Reshaping a minibinder against a DUF302 domain-containing protein

How do you grip a surface with so few large side chains to hold? This site on a DUF302 domain-containing protein is rich in glycine, alanine and proline, mixed with some larger hydrophobic and polar residues, so a binder has to fit against backbone as well as side chains. All structures and outcomes here come from computation, not experiment.

Target sequence: MKAKGVTIRKSKYAVKETIDRLQSFIEQHGATTYARINQQEEVNNTGGHLLPLEFILFGNPAAGGPIMKNNPLVALELPLKVIAWEDYNQKVWLAYNEGNYIEERYALPHQQGSPLYLDHVIDMILND

Starting binder, 67 residues: SEAAHQARKKTFVKAINFGLMPNPPEEAEKLLPEIREFLMDYVRNGAAEEEEVDEAVEEVREAERAQ

This is the structural model for those sequences.
């Protein structure tokens, strides 16, 4: 499975714990969690069936505001978002948009260490 | 007011920590001046005082050094 501009990472944790660890880490680092959606529960409530899948939406308005002020189209990508899911082989994965993809798509200056680049954050919550 | 000053400082402390979040802790001293300059947009637009930004930067710097 692949998509342009998306990084996929393996998690040794269940889907809920993967997102719990991410939510705890980002909230300890000045983020607000705007939404957390249990997509499996939402689909199952319709009578459908989905393996575990969760979505989390988070950011910091003071950090994001100036970016969106100069280019409101960036609000399609901010606040930041991450998904985690379990596949049919019971492996758990996590995915997020790559920082360079967002920068290129919305003509933002390249800033490798900006919050658009989640790689270190994900390393911390998956390898600890 | 003092309450509003402290509320804005707390907002900036959160924003600074969010700005540092994607980086290893040892990068904080290098990154703090850049994050400060980013937050100066609020001062230039009259939404905050420079002292509130600088106090927030120093609070984060002290917390990073204590770890």
């Amino acid at each position: 499975m692949k998509a342009k501009g998306v990084t996929i990472r393996k998690s040794k944790y269940a889907v809920k714990e993967t997102i719990d660890r991410l939510q705890s880490f980002i909230e300890q680092h000045g983020a607000t969690t705007y939404a957390r959606i249990n997509q499996q529960e939402e689909v199952n409530n319709t009578g459908g069936h989905l393996l575990p899948l969760e979505f989390i939406l988070f950011g910091n308005p003071a950090a994001g505001g100036p970016i969106m002020k100069n280019n409101p189209l960036v609000a399609l990508e901010l606040p930041l978002k991450v998904i985690a899911w379990e596949d049919y082989n019971q492996k758990v994965w996590l995915a997020y948009n790559e920082g360079n993809y967002i920068e290129e798509r919305y003509a933002l200056p390249h800033q490798q260490g900006s919050p658009l680049y989640l790689d270190h954050v994900i390393d911390m919550i998956l390898n600890d | 007011s003092e309450a509003a000053h402290q509320a804005r400082k707390k907002t900036f402390v959160k924003a600074i920590n969010f700005g540092l979040m994607p980086n290893p802790p040892e990068e904080a001293e290098k990154l703090l001046p850049e994050i400060r300059e980013f937050l100066m947009d609020y001062v230039r637009n009259g939404a905050a005082e420079e002292e509130e930004v600088d106090e927030a930067v120093e609070e984060v710097r002290e917390a990073e050094r204590a770890q």

Each variant is made from, and compared with, the best design so far, which I call the reference. Changes are always in the binder.

K14Y+P22R alters two residues in the binder's first helix: Lys14 rests on target Gly30, and Pro22 on the target's Gly113, Ser114 and Pro115. Predicted binding drops sharply. No reliable pose emerges, so neither change can be singled out, though arginine may be too bulky beside that loop.

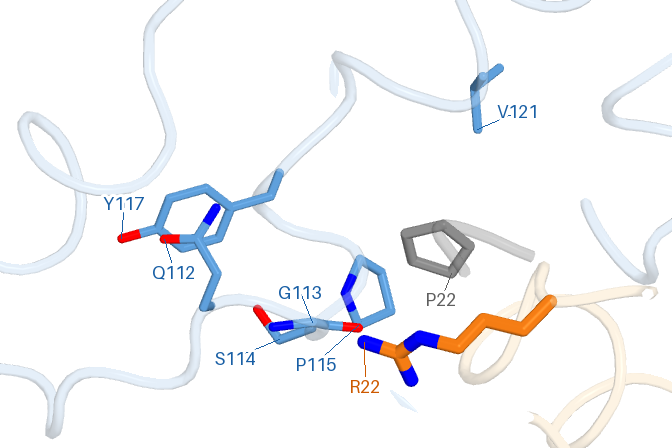
P22R overlaid on the earlier pose near target Gly113, Ser114 and Pro115, with the old side chain gray, the new one orange and target residues blue. In every panel, a dashed line is a polar contact in that particular model; the text follows the consensus of the predictions, so the two can differ.

K14E+P24E reverses the charge beside target Gly30 and replaces binder Pro24, a loop residue grazing target His120. Predicted affinity is lower than the reference's. The new contacts are uncertain, but losing proline's rigid ring could loosen the binder's loop.

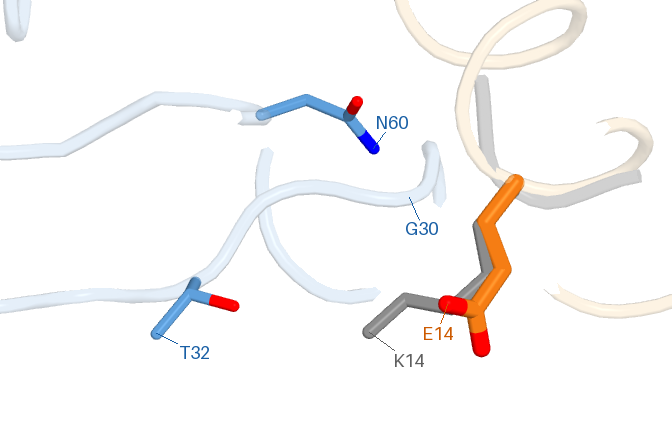
K14E with target Gly30, Thr32 and Asn60.

P24Q+N45V replaces the same proline and, in the second helix, Asn45, which just reaches target Lys69. Modelled affinity moves steeply downward. There is no dependable pose, and such faint original contacts do not explain so large a loss.

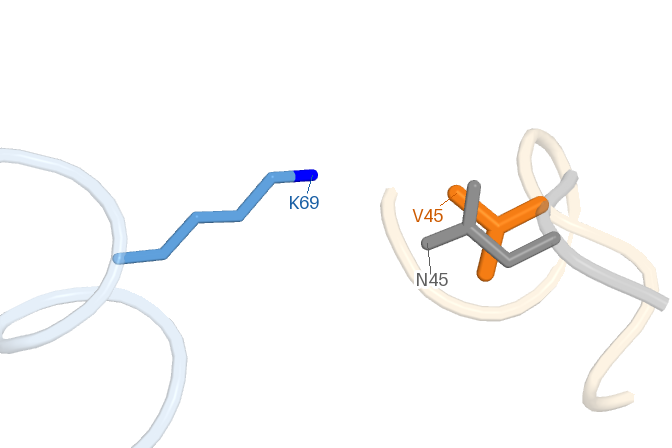
N45V beside target Lys69.

K14Q+P24A puts neutral residues where lysine meets target Gly30 and proline brushes target His120. One would expect this variant to bind more weakly. Its placement is unresolved, but the result suggests that added negative charge is not the only way to disturb these positions.

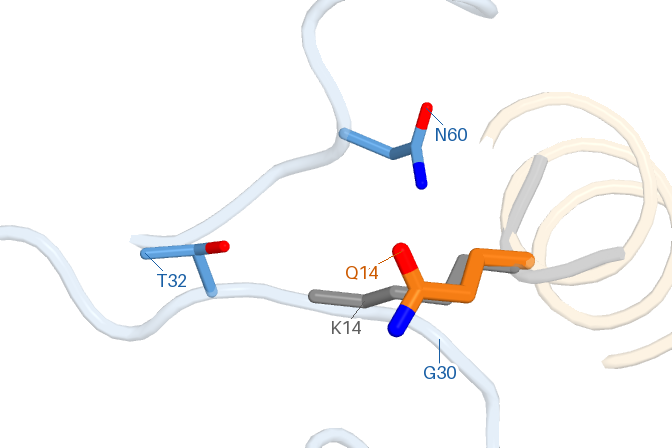
K14Q with target Gly30, Thr32 and Asn60.

F18Y+P24D changes Pro24 along with Phe18, which nestles among the target's Gly30, Ala31, Gly59, Asn60, Ala63 and Pro115 and shares a backbone hydrogen bond with its His29. Computed binding falls a long way. Without a trustworthy pose, this variant alone cannot separate the added hydroxyl from the loop change.

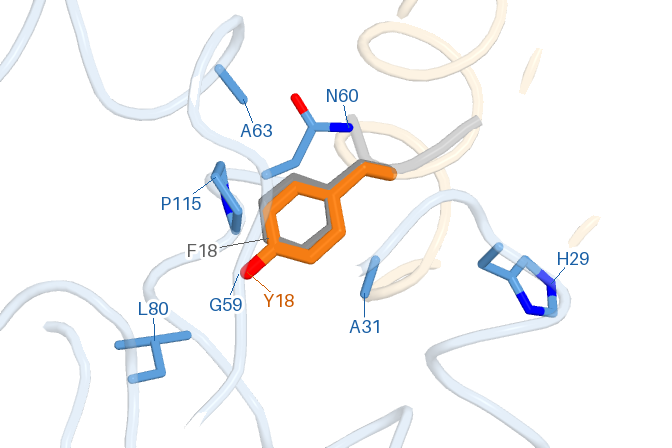
F18Y among target His29, Ala31, Gly59, Asn60, Ala63 and Pro115.

F18S+N45W removes that well-surrounded ring and adds a large one at the position grazing target Lys69. Predicted affinity is much lower. The complex is poorly defined; plausibly, serine leaves a gap that a tryptophan elsewhere cannot make up for.

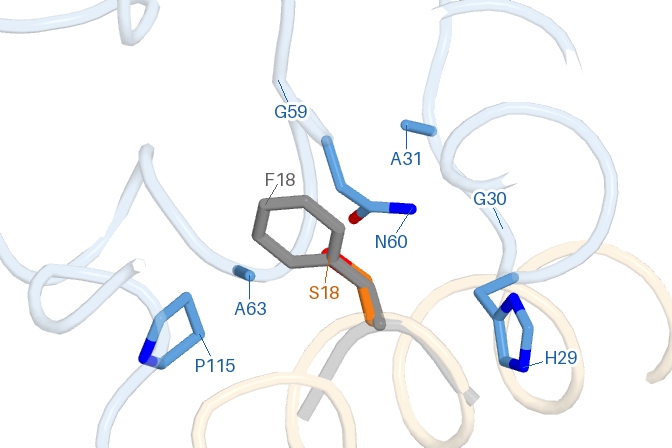
F18S overlaid on the earlier pose, with target Gly30, Ala31, Gly59, Asn60 and Pro115.

P24W+Y42W replaces the loop proline and Tyr42, which lies against target Ala62 and Pro66 and hydrogen-bonds to that alanine's backbone. Modelled affinity moves far downward. New contacts cannot be assigned, but tryptophan is larger than tyrosine and lacks its hydroxyl, which may compound the loss of proline.

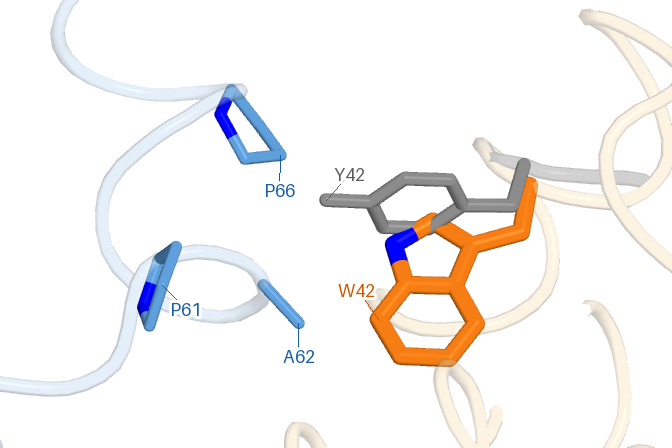
Y42W overlaid on the earlier pose, with target Pro61, Ala62 and Pro66.

A15V+N17L makes the first helix more hydrophobic, where Ala15 skims target Asn60 and Ala62 and Asn17 leans on target His29. One would expect much weaker binding. No clear pose results; my guess is that branched valine crowds the interface or strains the helix.

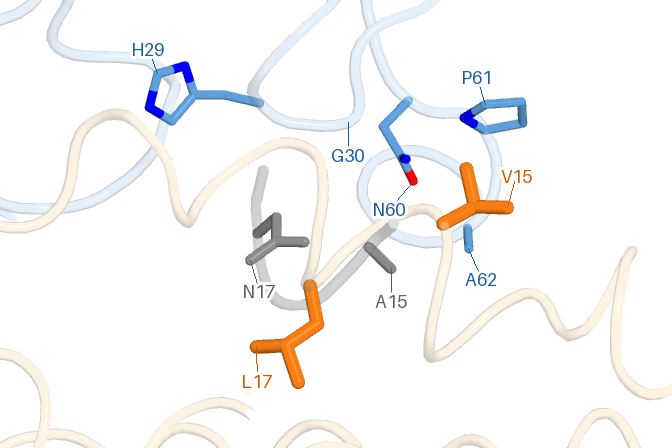
A15V+N17L overlaid on the earlier pose, with target His29, Asn60 and Ala62.

F18H+D41L changes the ring lying between target Ala31, Ala63 and Pro115, plus binder Asp41, which has no consistent partner. Predicted binding goes down heavily. The binder finds no convincing placement, perhaps because histidine is too small and polar to stand in for phenylalanine.

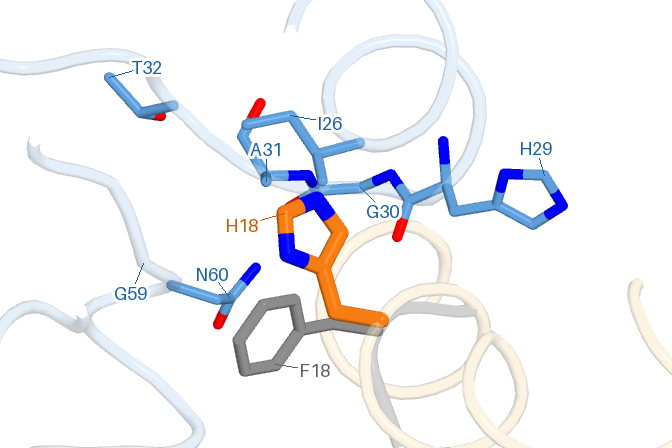
F18H overlaid on the earlier pose, with target Ile26, His29, Ala31 and Gly59.

G19A+M21A adds a methyl to Gly19, which lightly meets target Gly113 and Pro115, and trims Met21, which sits against target Ile26, His29 and Val121. Computed affinity is far below the reference's. The pose is uncertain, but lost hydrophobic contact from methionine is a reasonable suspect.

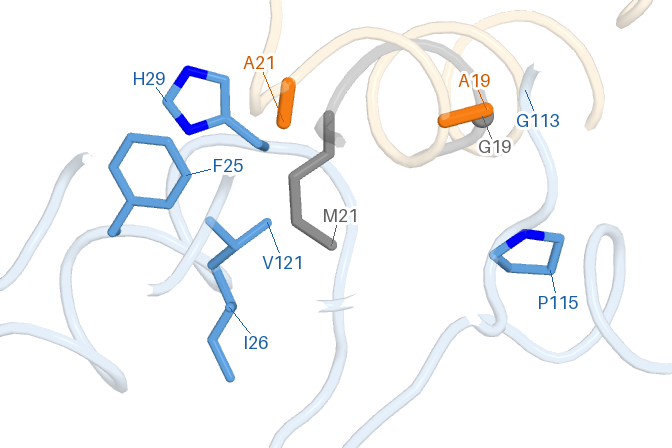
G19A+M21A with target Phe25, Ile26, His29, Gly113, Pro115 and Val121.

F18Y+D41E adds a hydroxyl to the ring beside target Gly59 and Asn60, and lengthens the unpartnered Asp41 by one carbon. Modelled affinity moves upward, and this becomes the reference. Tyr18 keeps phenylalanine's contacts, while Glu41 lies on target Pro66 and forms a salt bridge with target Lys69. Binder Met21 also picks up target Phe25. Glutamate's extra reach is a likely contributor, though it is not tested alone. Since tyrosine fits here, the earlier F18Y+P24D loss probably owes more to the loop change.

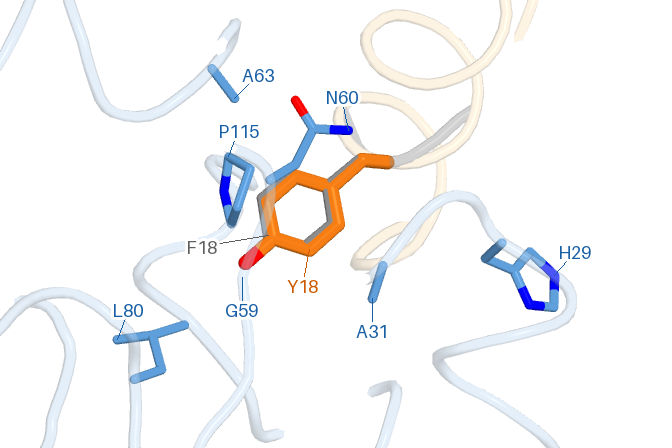
F18Y with target His29, Ala31, Gly59, Asn60, Ala63, Leu80 and Pro115.

P22D+N45K puts charges where Pro22 meets the target's Gly113 to Pro115 stretch and Asn45 grazes its Lys69. One would expect far weaker binding than with the new reference. Asp22 shifts toward target residues Tyr117 to Val121, hydrogen-bonding to backbone there, while Lys45 sits against the likewise positive target Lys69. Binder Asn23 loses its hydrogen bond to target Gly113, and binder Tyr18 and Met21 lose target Gly30 and Phe25, respectively. Repulsion and a disturbed fit probably outweigh the new bonds.

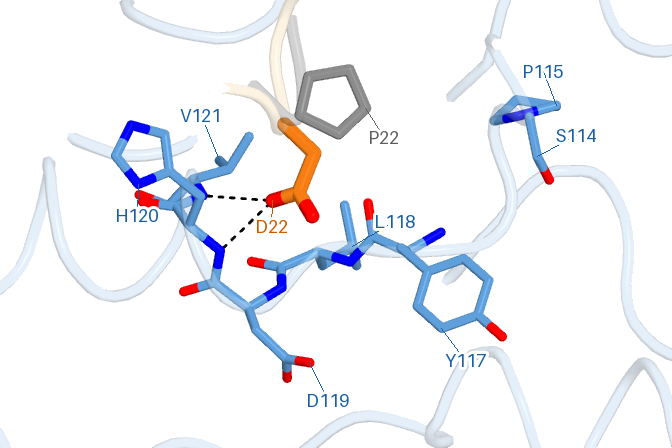
P22D with target Pro115, Tyr117, Leu118, Asp119, His120 and Val121.

G19H+P22A enlarges the glycine skimming target Gly113 and Pro115 and shrinks the proline resting on that same loop. Predicted binding goes up, so both changes join F18Y+D41E in the reference. His19 contacts target Ala63 and Pro115 and hydrogen-bonds to target Gln111, while Ala22 keeps only target Pro115. Binder Asn23 gains a backbone hydrogen bond with target His120, and binder Leu31 reaches target Gln112 and Gly113, although binder Asn17 leaves target His29. Histidine seems to fill unused space, and alanine may let the neighbouring loop settle.

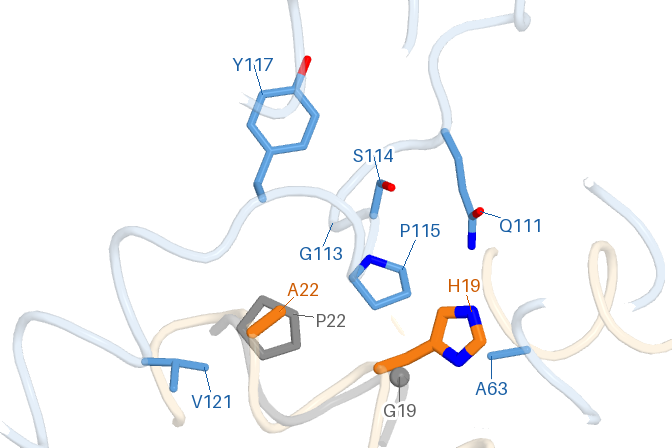
G19H+P22A with target Ala63, Gln111, Gly113, Ser114 and Pro115.

P24T+E34T replaces Pro24, now seated on target His120, and Glu34, which brushes target Gln112. Predicted affinity is lower. Thr34 sits more firmly on that glutamine, but Thr24 has no lasting partner. Binder His19 and Asn23 trade their hydrogen bonds with target Gln111 and His120 for bonds to the backbone of target Gly113 and Ser114. This again suggests that proline holds the binder's loop in a useful shape.

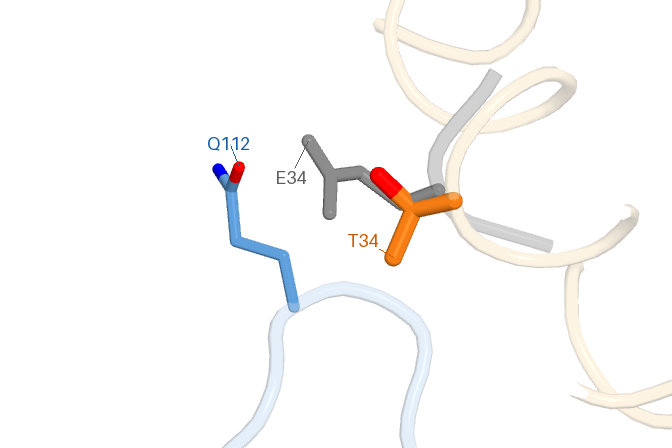
E34T beside target Gln112.

Y18I+E34V puts branched aliphatic residues in place of the tyrosine among target Ala31, Gly59, Asn60, Ala63 and Pro115, and the glutamate near target Gln112. Modelled affinity moves sharply downward. Val34 rests on the glutamine, but Ile18 loses target Gly59 and the backbone bond to target His29. Binder Phe38 also leaves target Ala63 and Ile67, and binder Lys14 leaves target Gly30. Hydrophobicity alone is apparently insufficient at position 18; a ring's length and flatness may help seat both helices.

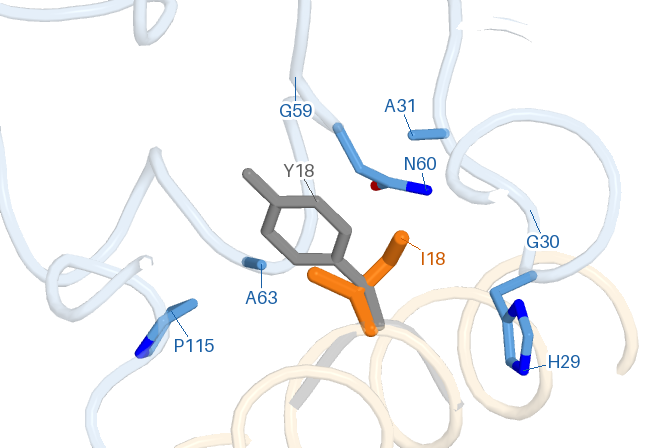
Y18I with target His29, Gly30, Ala31, Gly59, Asn60, Ala63 and Pro115.

K30R+N45D changes two second-helix residues with only glancing contacts, Lys30 with target Gln112 and Asn45 with target Lys69. One would expect tighter binding, and both changes are kept. Arg30 remains marginal, whereas Asp45 forms a salt bridge with target Lys69. Charge pairing is the likeliest explanation, consistent with the losses in variants carrying valine, tryptophan or lysine at 45, although arginine's share is not isolated.

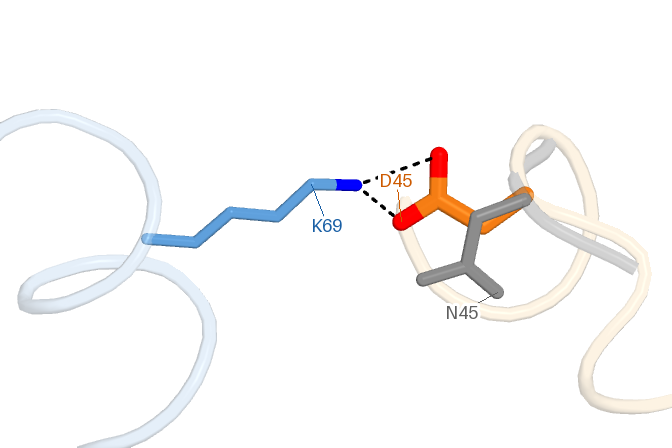
N45D beside target Lys69.

The best design overall is F18Y+G19H+P22A+K30R+D41E+N45D. Its interface is confidently modelled, and it is predicted to bind far better than the starting design.

Final sequence: SEAAHQARKKTFVKAINYHLMANPPEEAERLLPEIREFLMEYVRDGAAEEEEVDEAVEEVREAERAQ

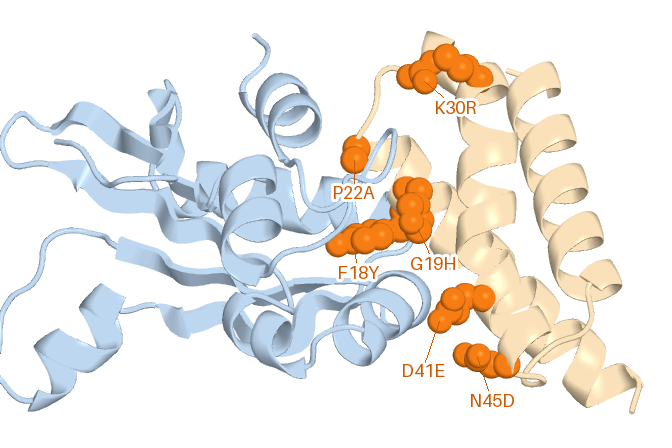
The final complex, with the target pale blue, the binder pale orange and side chains that differ from the start as orange spheres.

So what does this target want? Bearing in mind that every change comes paired with another, the predictions favor a first helix with tyrosine or phenylalanine at 18, histidine at 19 reaching target Gln111, methionine at 21 on the target's Phe25, Ile26 and Val121, and a compact, uncharged residue at 22. In the binder's loop, they favor keeping Asn23 for hydrogen bonds and Pro24 for shape. On the second helix, the favored arrangement has Phe38 and Tyr42 covering the target's Ala62, Ala63 and Pro66, with acidic side chains at 41 and 45 meeting its Lys69.

The predictions argue against serine, histidine or isoleucine at binder position 18, charge at 22, and a positive or hydrophobic residue at 45. I would also leave binder Lys14 and Pro24 alone, since every variant replacing either is predicted to bind more weakly.